Side-chain swaps in a minibinder for a haloacid dehalogenase-like hydrolase

Target, a Staphylococcus aureus haloacid dehalogenase-like hydrolase: MNVFLKLIGLEGVKEALIDLKAKGYQLGIVTSDTKKGVEQFLAHTNATSLFDLIISTEADAYEKPNPKVLSPLFEQYNVDPQKVAIVGDTANDMKTASNANLGMAIGVLTGIATKEELHEADIILNSAADILEALI

Starting binder: MILVDRDEPYDIVINEDEDTVEYYRRDARDDPDAPPTGSYFRKGGDREEILREAREQLEKIREFFQ

A model of the two together, with the target as the first chain:
């Protein structure tokens, strides 16, 4: 079972990500920022080892909500889309999950999106920090 | 109309103002100001369909994280 997370405030959720890894989940990042920028952020926050995959779309022809932004995941790993969750704070994150036939779209209220913008989510949580207590 | 049902460990509440279904894992009577544990925007029309959808959604979540 795999979980993909968009970075939306890693400092508030790092402990939850550690707990997810301890339970055997694989974690990834899908971002429009540069890969180098994400790697520098993860090094600064001591979080590099938490993430098994970093997908940067900054230089790609595709961007969310196009499901092809997730191609590196499906090309590099033998993973069933129905066992993949996206965690995100925007409508585009939720639409990406629908377009890619992911098993779970989790919206979070820690970004600037309104709750209504997350209407396509399978479930909306107050924060990514709550995934284990709320869902597991 | 606010409708309440139970599907342990959750209380299921319909929020008619937002058109959402809310799940409360903590006892709402002990802390009435606590936010819902989770929510989603409902698609069902009548009460019976909304509650069926809510139970199916909880089952989907449980199966995914099993």
């Amino acid at each position: 079972m795999n979980v993909f997370l968009k970075l939306i405030g890693l400092e508030g959720v790092k402990e939850a990500l550690i707990d997810l890894k301890a339970k055997g989940y694989q974690l990834g990042i899908v971002t429009s920022d540069t890969k180098k920028g994400v790697e520098q952020f993860l090094a600064h926050t001591n979080a590099t080892s938490l993430f098994d995959l970093i997908i940067s779309t900054e230089a790609d022809a595709y961007e969310k909500p196009n499901p092809k932004v997730l191609s590196p995941l499906f090309e590099q790993y033998n993973v069933d889309p129905q066992k993949v969750a996206i965690v995100g704070d925007t409508a585009n994150d939720m639409k990406t999950a629908s377009n890619a036939n992911l098993g779970m779209a989790i919206g979070v209220l820690t970004g600037i999106a309104t709750k209504e913008e997350l209407h396509e989510a399978d479930i909306i949580l107050n924060s990514a920090a709550d995934i284990l207590e709320a869902l597991i | 109309m606010i409708l309440v049902d139970r599907d342990e460990p959750y209380d299921i509440v319909i929020n008619e103002d937002e058109d959402t279904v809310e799940y409360y894992r903590r006892d709402a009577r002990d802390d009435p100001d606590a936010p819902p544990t989770g929510s989603y925007f409902r698609k069902g029309g009548d009460r019976e369909e909304i509650l069926r959808e809510a139970r199916e959604q909880l089952e989907k979540i449980r199966e995914f994280f099993q």

All structures and changes in binding described here are predicted, not measured.

1. Will p.Arg25Gln with p.Phe65Leu let the binder engage the target more strongly? Prediction: No, less strongly. The binder's helical Phe65 rests against target Tyr25, Leu135 and Ile136, whereas leucine finds no lasting contact and the binder shifts. Strand position 25 only grazes the target either way. The starting design remains the reference, the best so far, on which each candidate is built and judged.

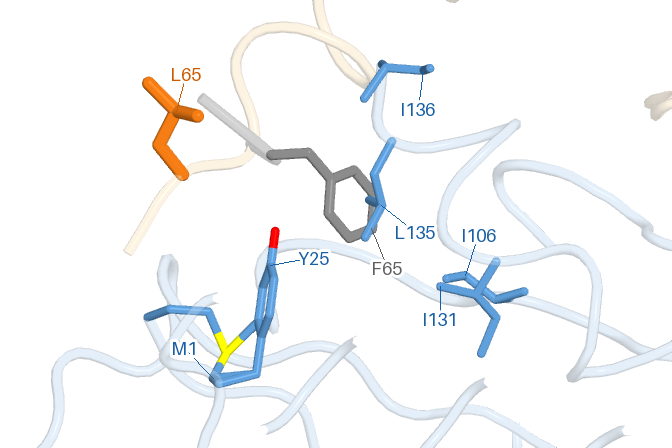
The p.Phe65Leu swap near target Tyr25, Leu135 and Ile136, with the old side chain gray, the new one orange and target residues blue. The close-ups each come from a single predicted structure, whose polar contacts are dashed; a bond that most other predictions lack is treated as absent in the text.

2. If you tried p.Phe41Tyr with p.Phe65Val, what outcome for binding would you anticipate? Prediction: Essentially no change. On the binder's fourth strand, Tyr41 keeps target Lys115, Glu116 and His119 but loses Ile124. Val65 retains target Leu135 and Ile136 but leaves Tyr25. The binder shifts, and new contacts from its Thr20 and Thr37 may offset the losses. Neither swap is kept.

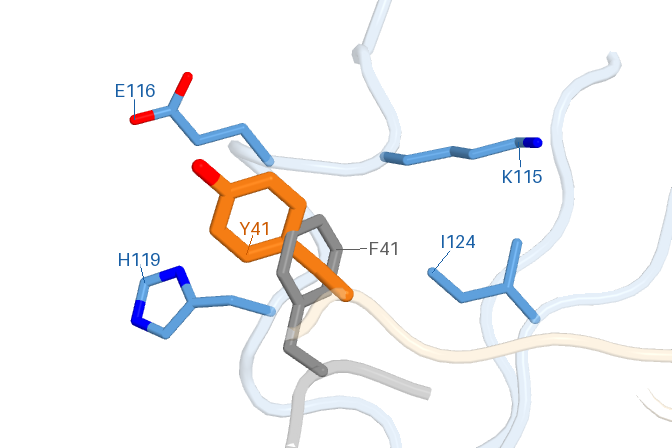
The p.Phe41Tyr swap beside target Lys115, Glu116, His119 and Ile124.

3. Is the variant with p.Tyr10Phe and p.Phe64Met going to bind the target worse? Prediction: Yes, worse. Without its hydroxyl, binder strand residue 10 touches target Ala134 but no longer hydrogen-bonds to its backbone. In the helix, Met64 loses the ring's contacts with target Val84 and Met104, and the binder moves. Either loss could matter.

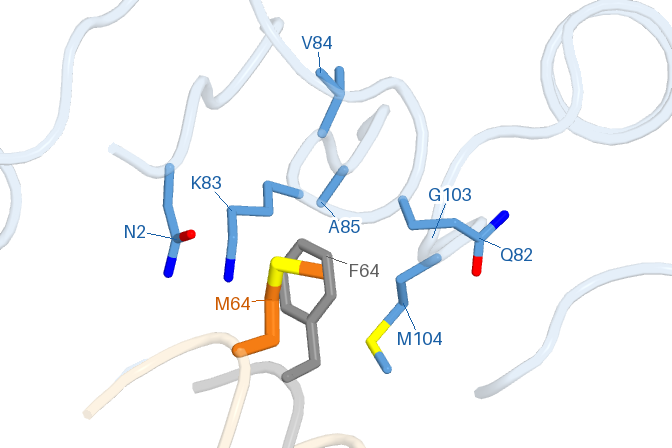
The p.Phe64Met swap near target Lys83, Val84, Ala85 and Met104.

4. Will p.Tyr40Phe with p.Phe41Trp strengthen binding? Prediction: No, it weakens. Strand position 40 only brushes the target with either ring. Trp41 keeps target Glu116 and His119 but loses Lys115 and Ile124, perhaps because the larger ring cannot settle as phenylalanine does. The binder's position shifts too.

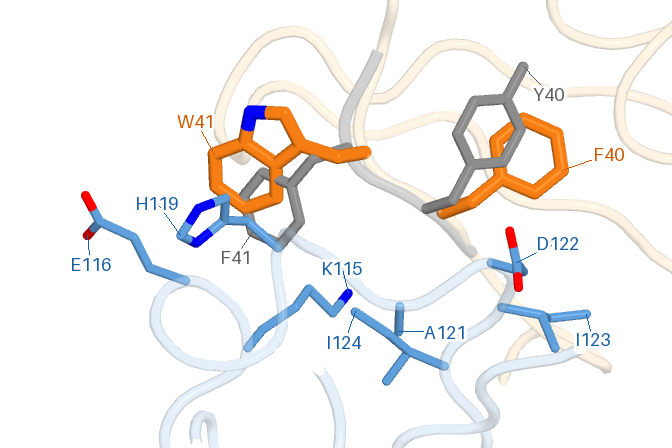
The p.Phe41Trp and p.Tyr40Phe swaps near target Lys115, His119, Ile123 and Ile124.

5. What would you anticipate from p.Gly38Ala with p.Ser39Gln? Prediction: An improvement in binding. Both sit on the strand that pairs with the target's backbone at Ile124. Ala38 adds a methyl group against target Ile123, which glycine only skims. Gln39 preserves serine's hydrogen bond to target Lys115 while laying its longer chain against Lys115 and Ile124. Binder Tyr40 also gains contact with Ile123. Closer packing probably helps, though the swaps' shares cannot be separated. This candidate becomes the reference.

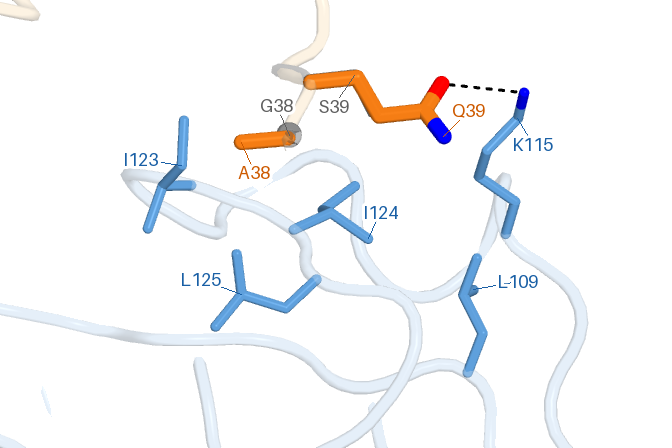
The p.Ser39Gln and p.Gly38Ala swaps beside target Lys115, Ile123 and Ile124.

6. Is the variant with p.Asp19Gly and p.Lys60Arg going to bind worse? Prediction: No, about equally. Strand position 19 stays clear of the target. In the helix, Arg60 keeps lysine's salt bridge to target Asp122 and trades contact with Met104 for a hydrogen bond to the Gly103 backbone, apparently an even exchange. The reference stands.

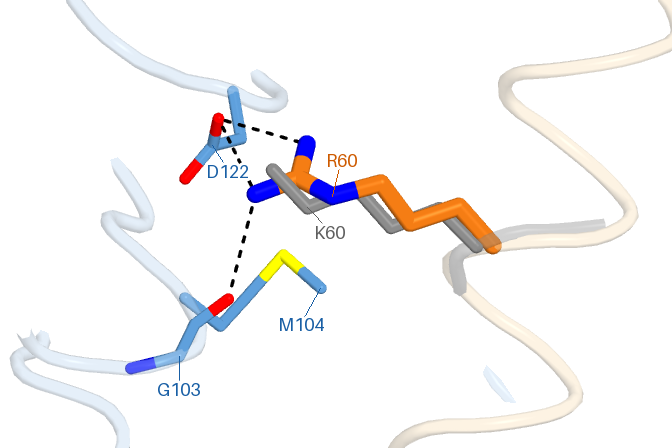
The p.Lys60Arg swap near target Gly103, Met104 and Asp122.

7. Will p.Pro36Val with p.Ala38Ser make the binder hold more strongly? Prediction: No, far less strongly. In the binder's loop, Val36 meets target Glu133 and Ala134 but lacks proline's backbone hydrogen bond to Asn126. Ser38 gives up alanine's snug contact with target Ile123, and nearby packing loosens. A hydroxyl may suit this greasy spot poorly.

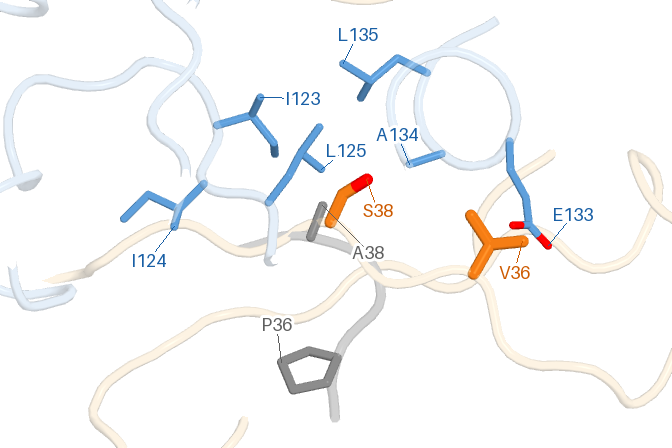
The p.Ala38Ser and p.Pro36Val swaps near target Ile123, Glu133 and Ala134.

8. If you tried p.Thr20Glu with p.Phe64Met, what would you expect of binding? Prediction: A large decline. Strand residue Glu20 forms a salt bridge with target Lys115, but binder Glu18 loses its own and lies near the like-charged target Glu116. Binder Lys60 also loses its bridge to Asp122. Met64 touches the same residues as phenylalanine, so its contacts explain little.

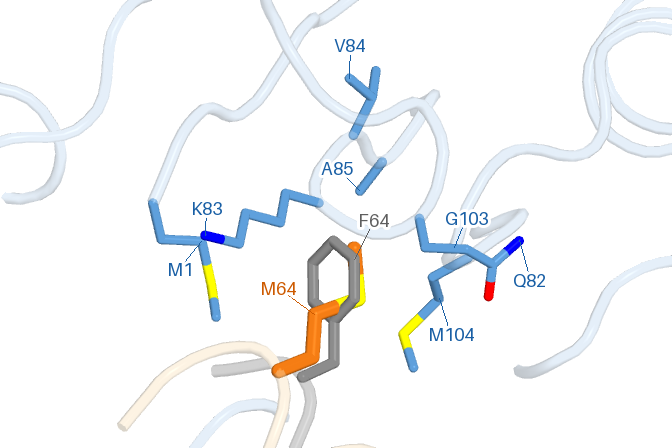
The p.Phe64Met swap among target Met1, Lys83, Val84 and Met104.

9. Is the variant with p.Ala38Val and p.Phe64Leu going to bind worse? Prediction: Yes, far worse. No reliable bound arrangement emerges, so any explanation is tentative. Branched valine might fit badly against target Ile123, or leucine might fail to replace the flat ring beside target Ala85 and Met104.

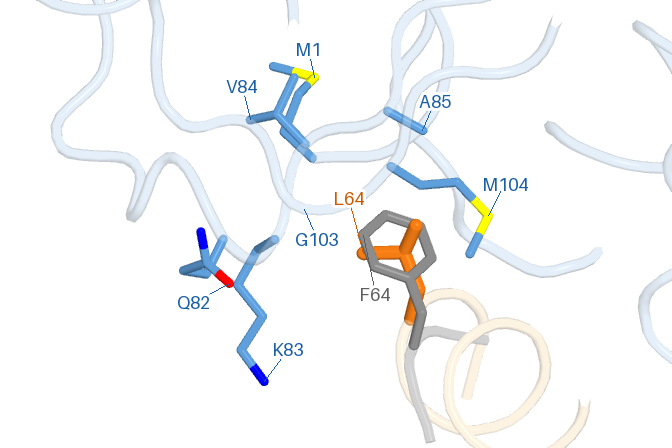
The p.Phe64Leu swap with target Lys83, Val84, Ala85 and Met104.

10. Will p.Glu18Tyr with p.Tyr40Phe let the binder engage more strongly? Prediction: No, less strongly. Loop residue Tyr18 lies against target Lys115 but cannot supply glutamate's salt bridge. Phe40 still meets target Ile123. The lost charge pair is a plausible cause, although the missing hydroxyl at 40 could contribute.

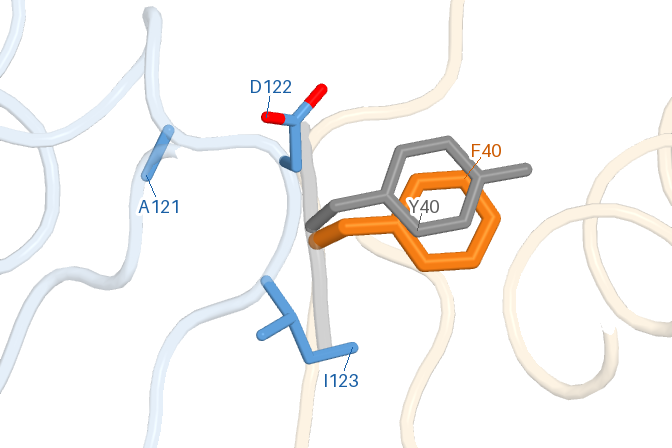
The p.Tyr40Phe swap beside target Ala121, Asp122 and Ile123.

11. What outcome would you anticipate from p.Tyr40Thr with p.Phe64Tyr? Prediction: A steep decline in binding. Thr40 retains target Ile123. Tyr64 hydrogen-bonds to the target backbone at Gln82 and Val84 but loses close packing with Val84 and Ala85. Binder Tyr10 and Tyr23 also lose their holds on Ala134 and Ile123, so the new bonds may come at the expense of overall fit.

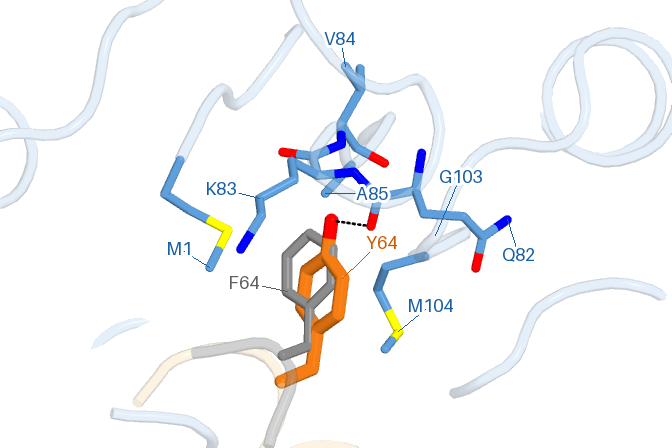
The p.Phe64Tyr swap near target Gln82, Val84 and Ala85.

12. Is the variant with p.Gln57Pro and p.Phe64Asp going to bind worse? Prediction: Yes, much worse. Pro57 loses glutamine's hydrogen bond to the target Asp122 backbone and may distort the binder's helix. Asp64, short and charged, abandons the ring's largely nonpolar site and only grazes target Lys83. The binder shifts.

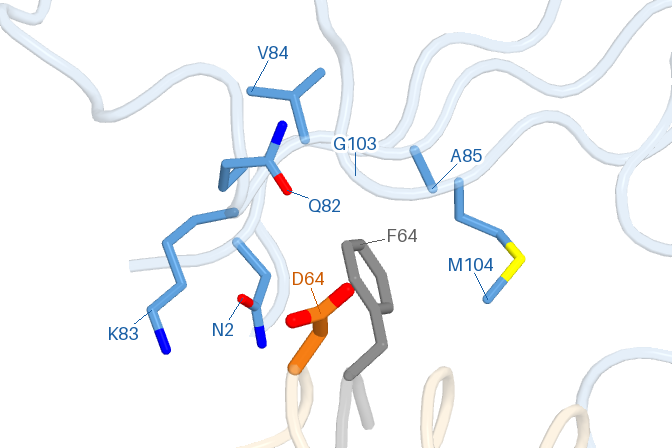
The p.Phe64Asp swap near target Lys83, Ala85 and Met104.

13. Will p.Pro35Tyr with p.Ala38Leu strengthen binding? Prediction: No, it weakens. Loop residue Tyr35 still meets target Asn126, and Leu38 still meets Ile123. However, binder Tyr23 loses Ile123, while Tyr10 and Thr37 lose Ala134. The added bulk may displace these neighbors.

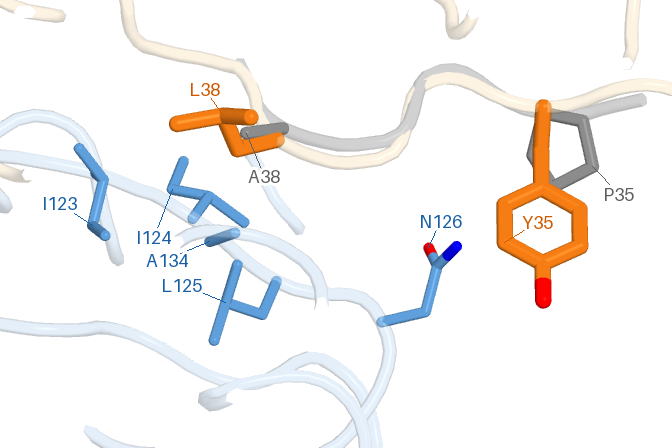
The p.Ala38Leu and p.Pro35Tyr swaps near target Ile123, Asn126 and Ala134.

14. If you tried p.Gln57His with p.Phe65Tyr, how would you expect binding to respond? Prediction: A decline. His57 preserves the hydrogen bond to the target Asp122 backbone. Tyr65 keeps target Leu135 and its backbone bond to Tyr25 but stops packing with Tyr25, Ile131 and Ile136. Binder Lys60 loses both Met104 and its Asp122 salt bridge, suggesting a less well seated helix.

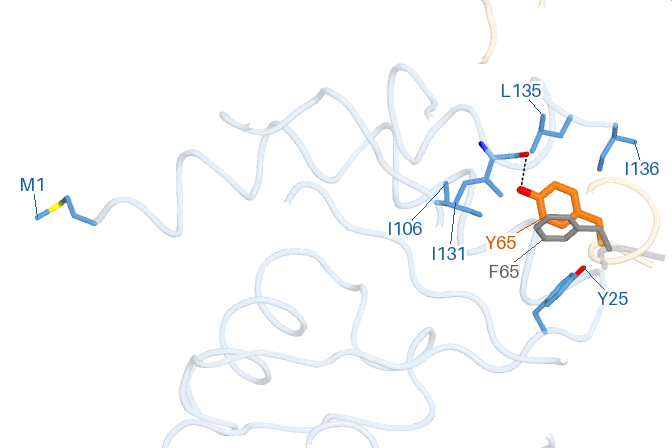
The p.Phe65Tyr swap near target Tyr25, Ile131, Leu135 and Ile136.

15. Is the variant with p.Tyr10Met and p.Phe65Tyr going to bind worse? Prediction: Yes, far worse. Met10 cannot make tyrosine's hydrogen bond to the target Ala134 backbone. Here Tyr65 keeps all of phenylalanine's contacts, although its hydroxyl may be unwelcome among nonpolar neighbors. Binder Lys60 again loses its salt bridge.

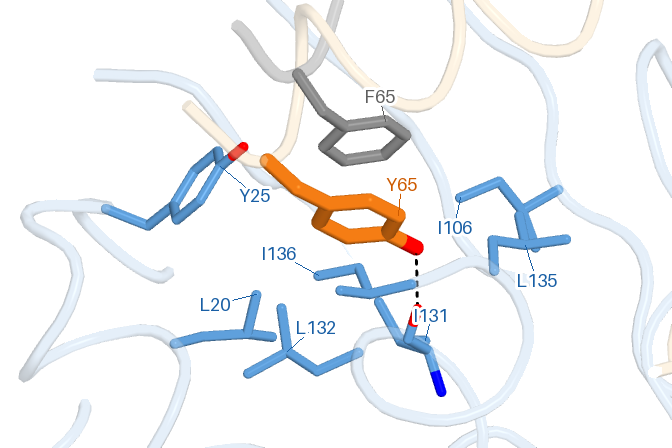
The p.Phe65Tyr swap among target Leu20, Tyr25, Ile131 and Leu135.

16. Will p.Pro36Val with p.Gln39Arg let the binder engage more strongly? Prediction: No, much less strongly. Val36 keeps the backbone bond to target Asn126 this time. Arg39 adds hydrogen bonds to target Ile124 and Asn126, but replaces glutamine's bond to Lys115 with a positive charge beside that lysine. Repulsion is plausible, as is a cost from losing proline's rigidity.

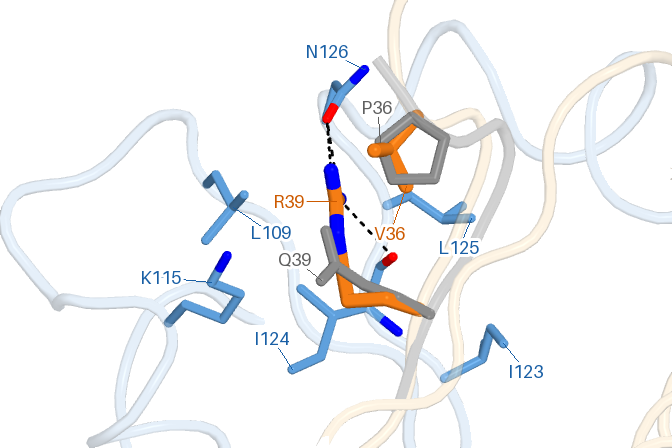
The p.Gln39Arg and p.Pro36Val swaps near target Lys115, Ile124 and Asn126.

17. What would you anticipate from p.Gln57Met with p.Lys60Arg? Prediction: An improvement in binding. Met57 exchanges a hydrogen bond to the target Asp122 backbone for packing against that residue. Arg60 keeps the Asp122 salt bridge and Met104 contact, while also lying along Asp122 and bonding to the Gly103 backbone. Arginine brings no predicted gain in candidate 6, so methionine or the pairing probably matters. This candidate becomes the reference.

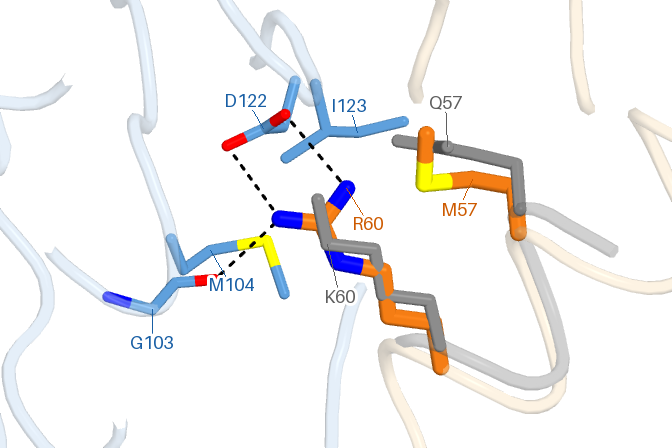
The p.Lys60Arg and p.Gln57Met swaps beside target Gly103, Met104 and Asp122.

18. Is the variant with p.Arg42Tyr and p.Ile61Val going to bind worse? Prediction: No, about equally. Loop position 42 makes no lasting target contact with either residue. In the helix, the smaller Val61 keeps target Leu135 and trades Ile123 for Met104, staying among nonpolar partners. Neither swap is kept.

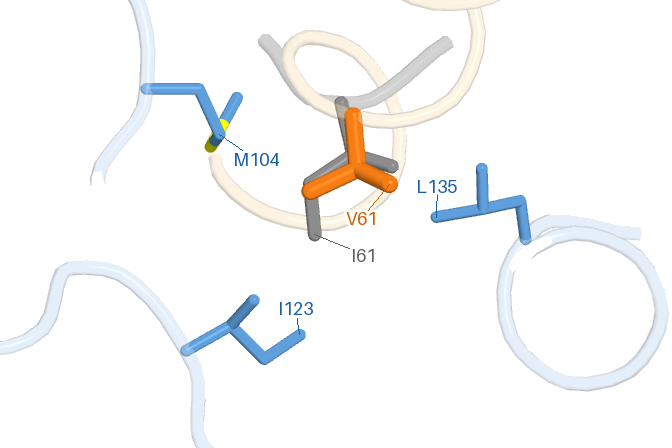
The p.Ile61Val swap near target Met104, Ile123 and Leu135.

The best design is candidate 17, carrying p.Gly38Ala, p.Ser39Gln, p.Gln57Met and p.Lys60Arg. It is predicted to bind far better than the starting design, and its interface is modelled with confidence.

Final binder: MILVDRDEPYDIVINEDEDTVEYYRRDARDDPDAPPTAQYFRKGGDREEILREAREMLERIREFFQ

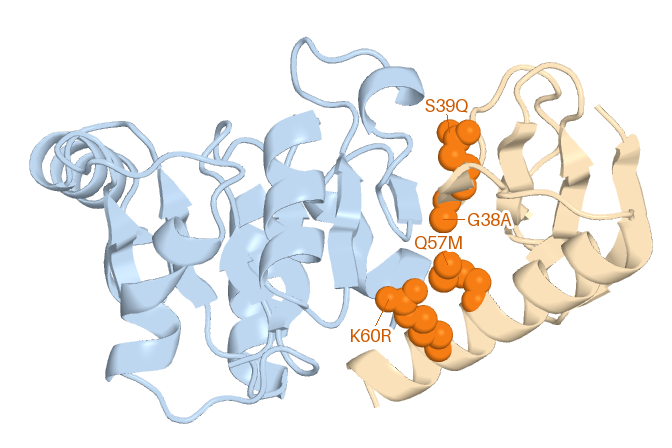
The whole final complex, with the target pale blue, the binder pale orange and the side chains that differ from the start as orange spheres.

The predictions favor a binder that pairs a strand with the target at Ile124 and sets a helix beside it, though paired swaps leave each individual preference an inference. On the strand, they favor small, nonpolar Ala38 against target Ile123, neutral, polar Gln39 at Lys115, and Phe41 or perhaps tyrosine across Lys115, Glu116 and His119. Around it, they favor keeping binder Tyr10 bonded to target Ala134, acidic Glu18 at Lys115, Pro36 by Asn126 and Tyr40 at Ile123.

On the helix, they favor Met57 with Arg60 around target Asp122, isoleucine or valine at 61, and Phe64 against target Lys83, Val84, Ala85, Gly103 and Met104. Every candidate replacing that ring is predicted to bind worse. Phe65 suits the patch of target Tyr25, Ile131, Leu135 and Ile136, although valine is tolerated in one pairing.

They disfavor anything larger or more polar than alanine at binder position 38, a positive charge at 39, tryptophan at 41, proline at 57 and a hydroxyl on either helix ring. Extra hydrogen bonds or salt bridges bring no predicted benefit in candidates that disrupt the surrounding fit.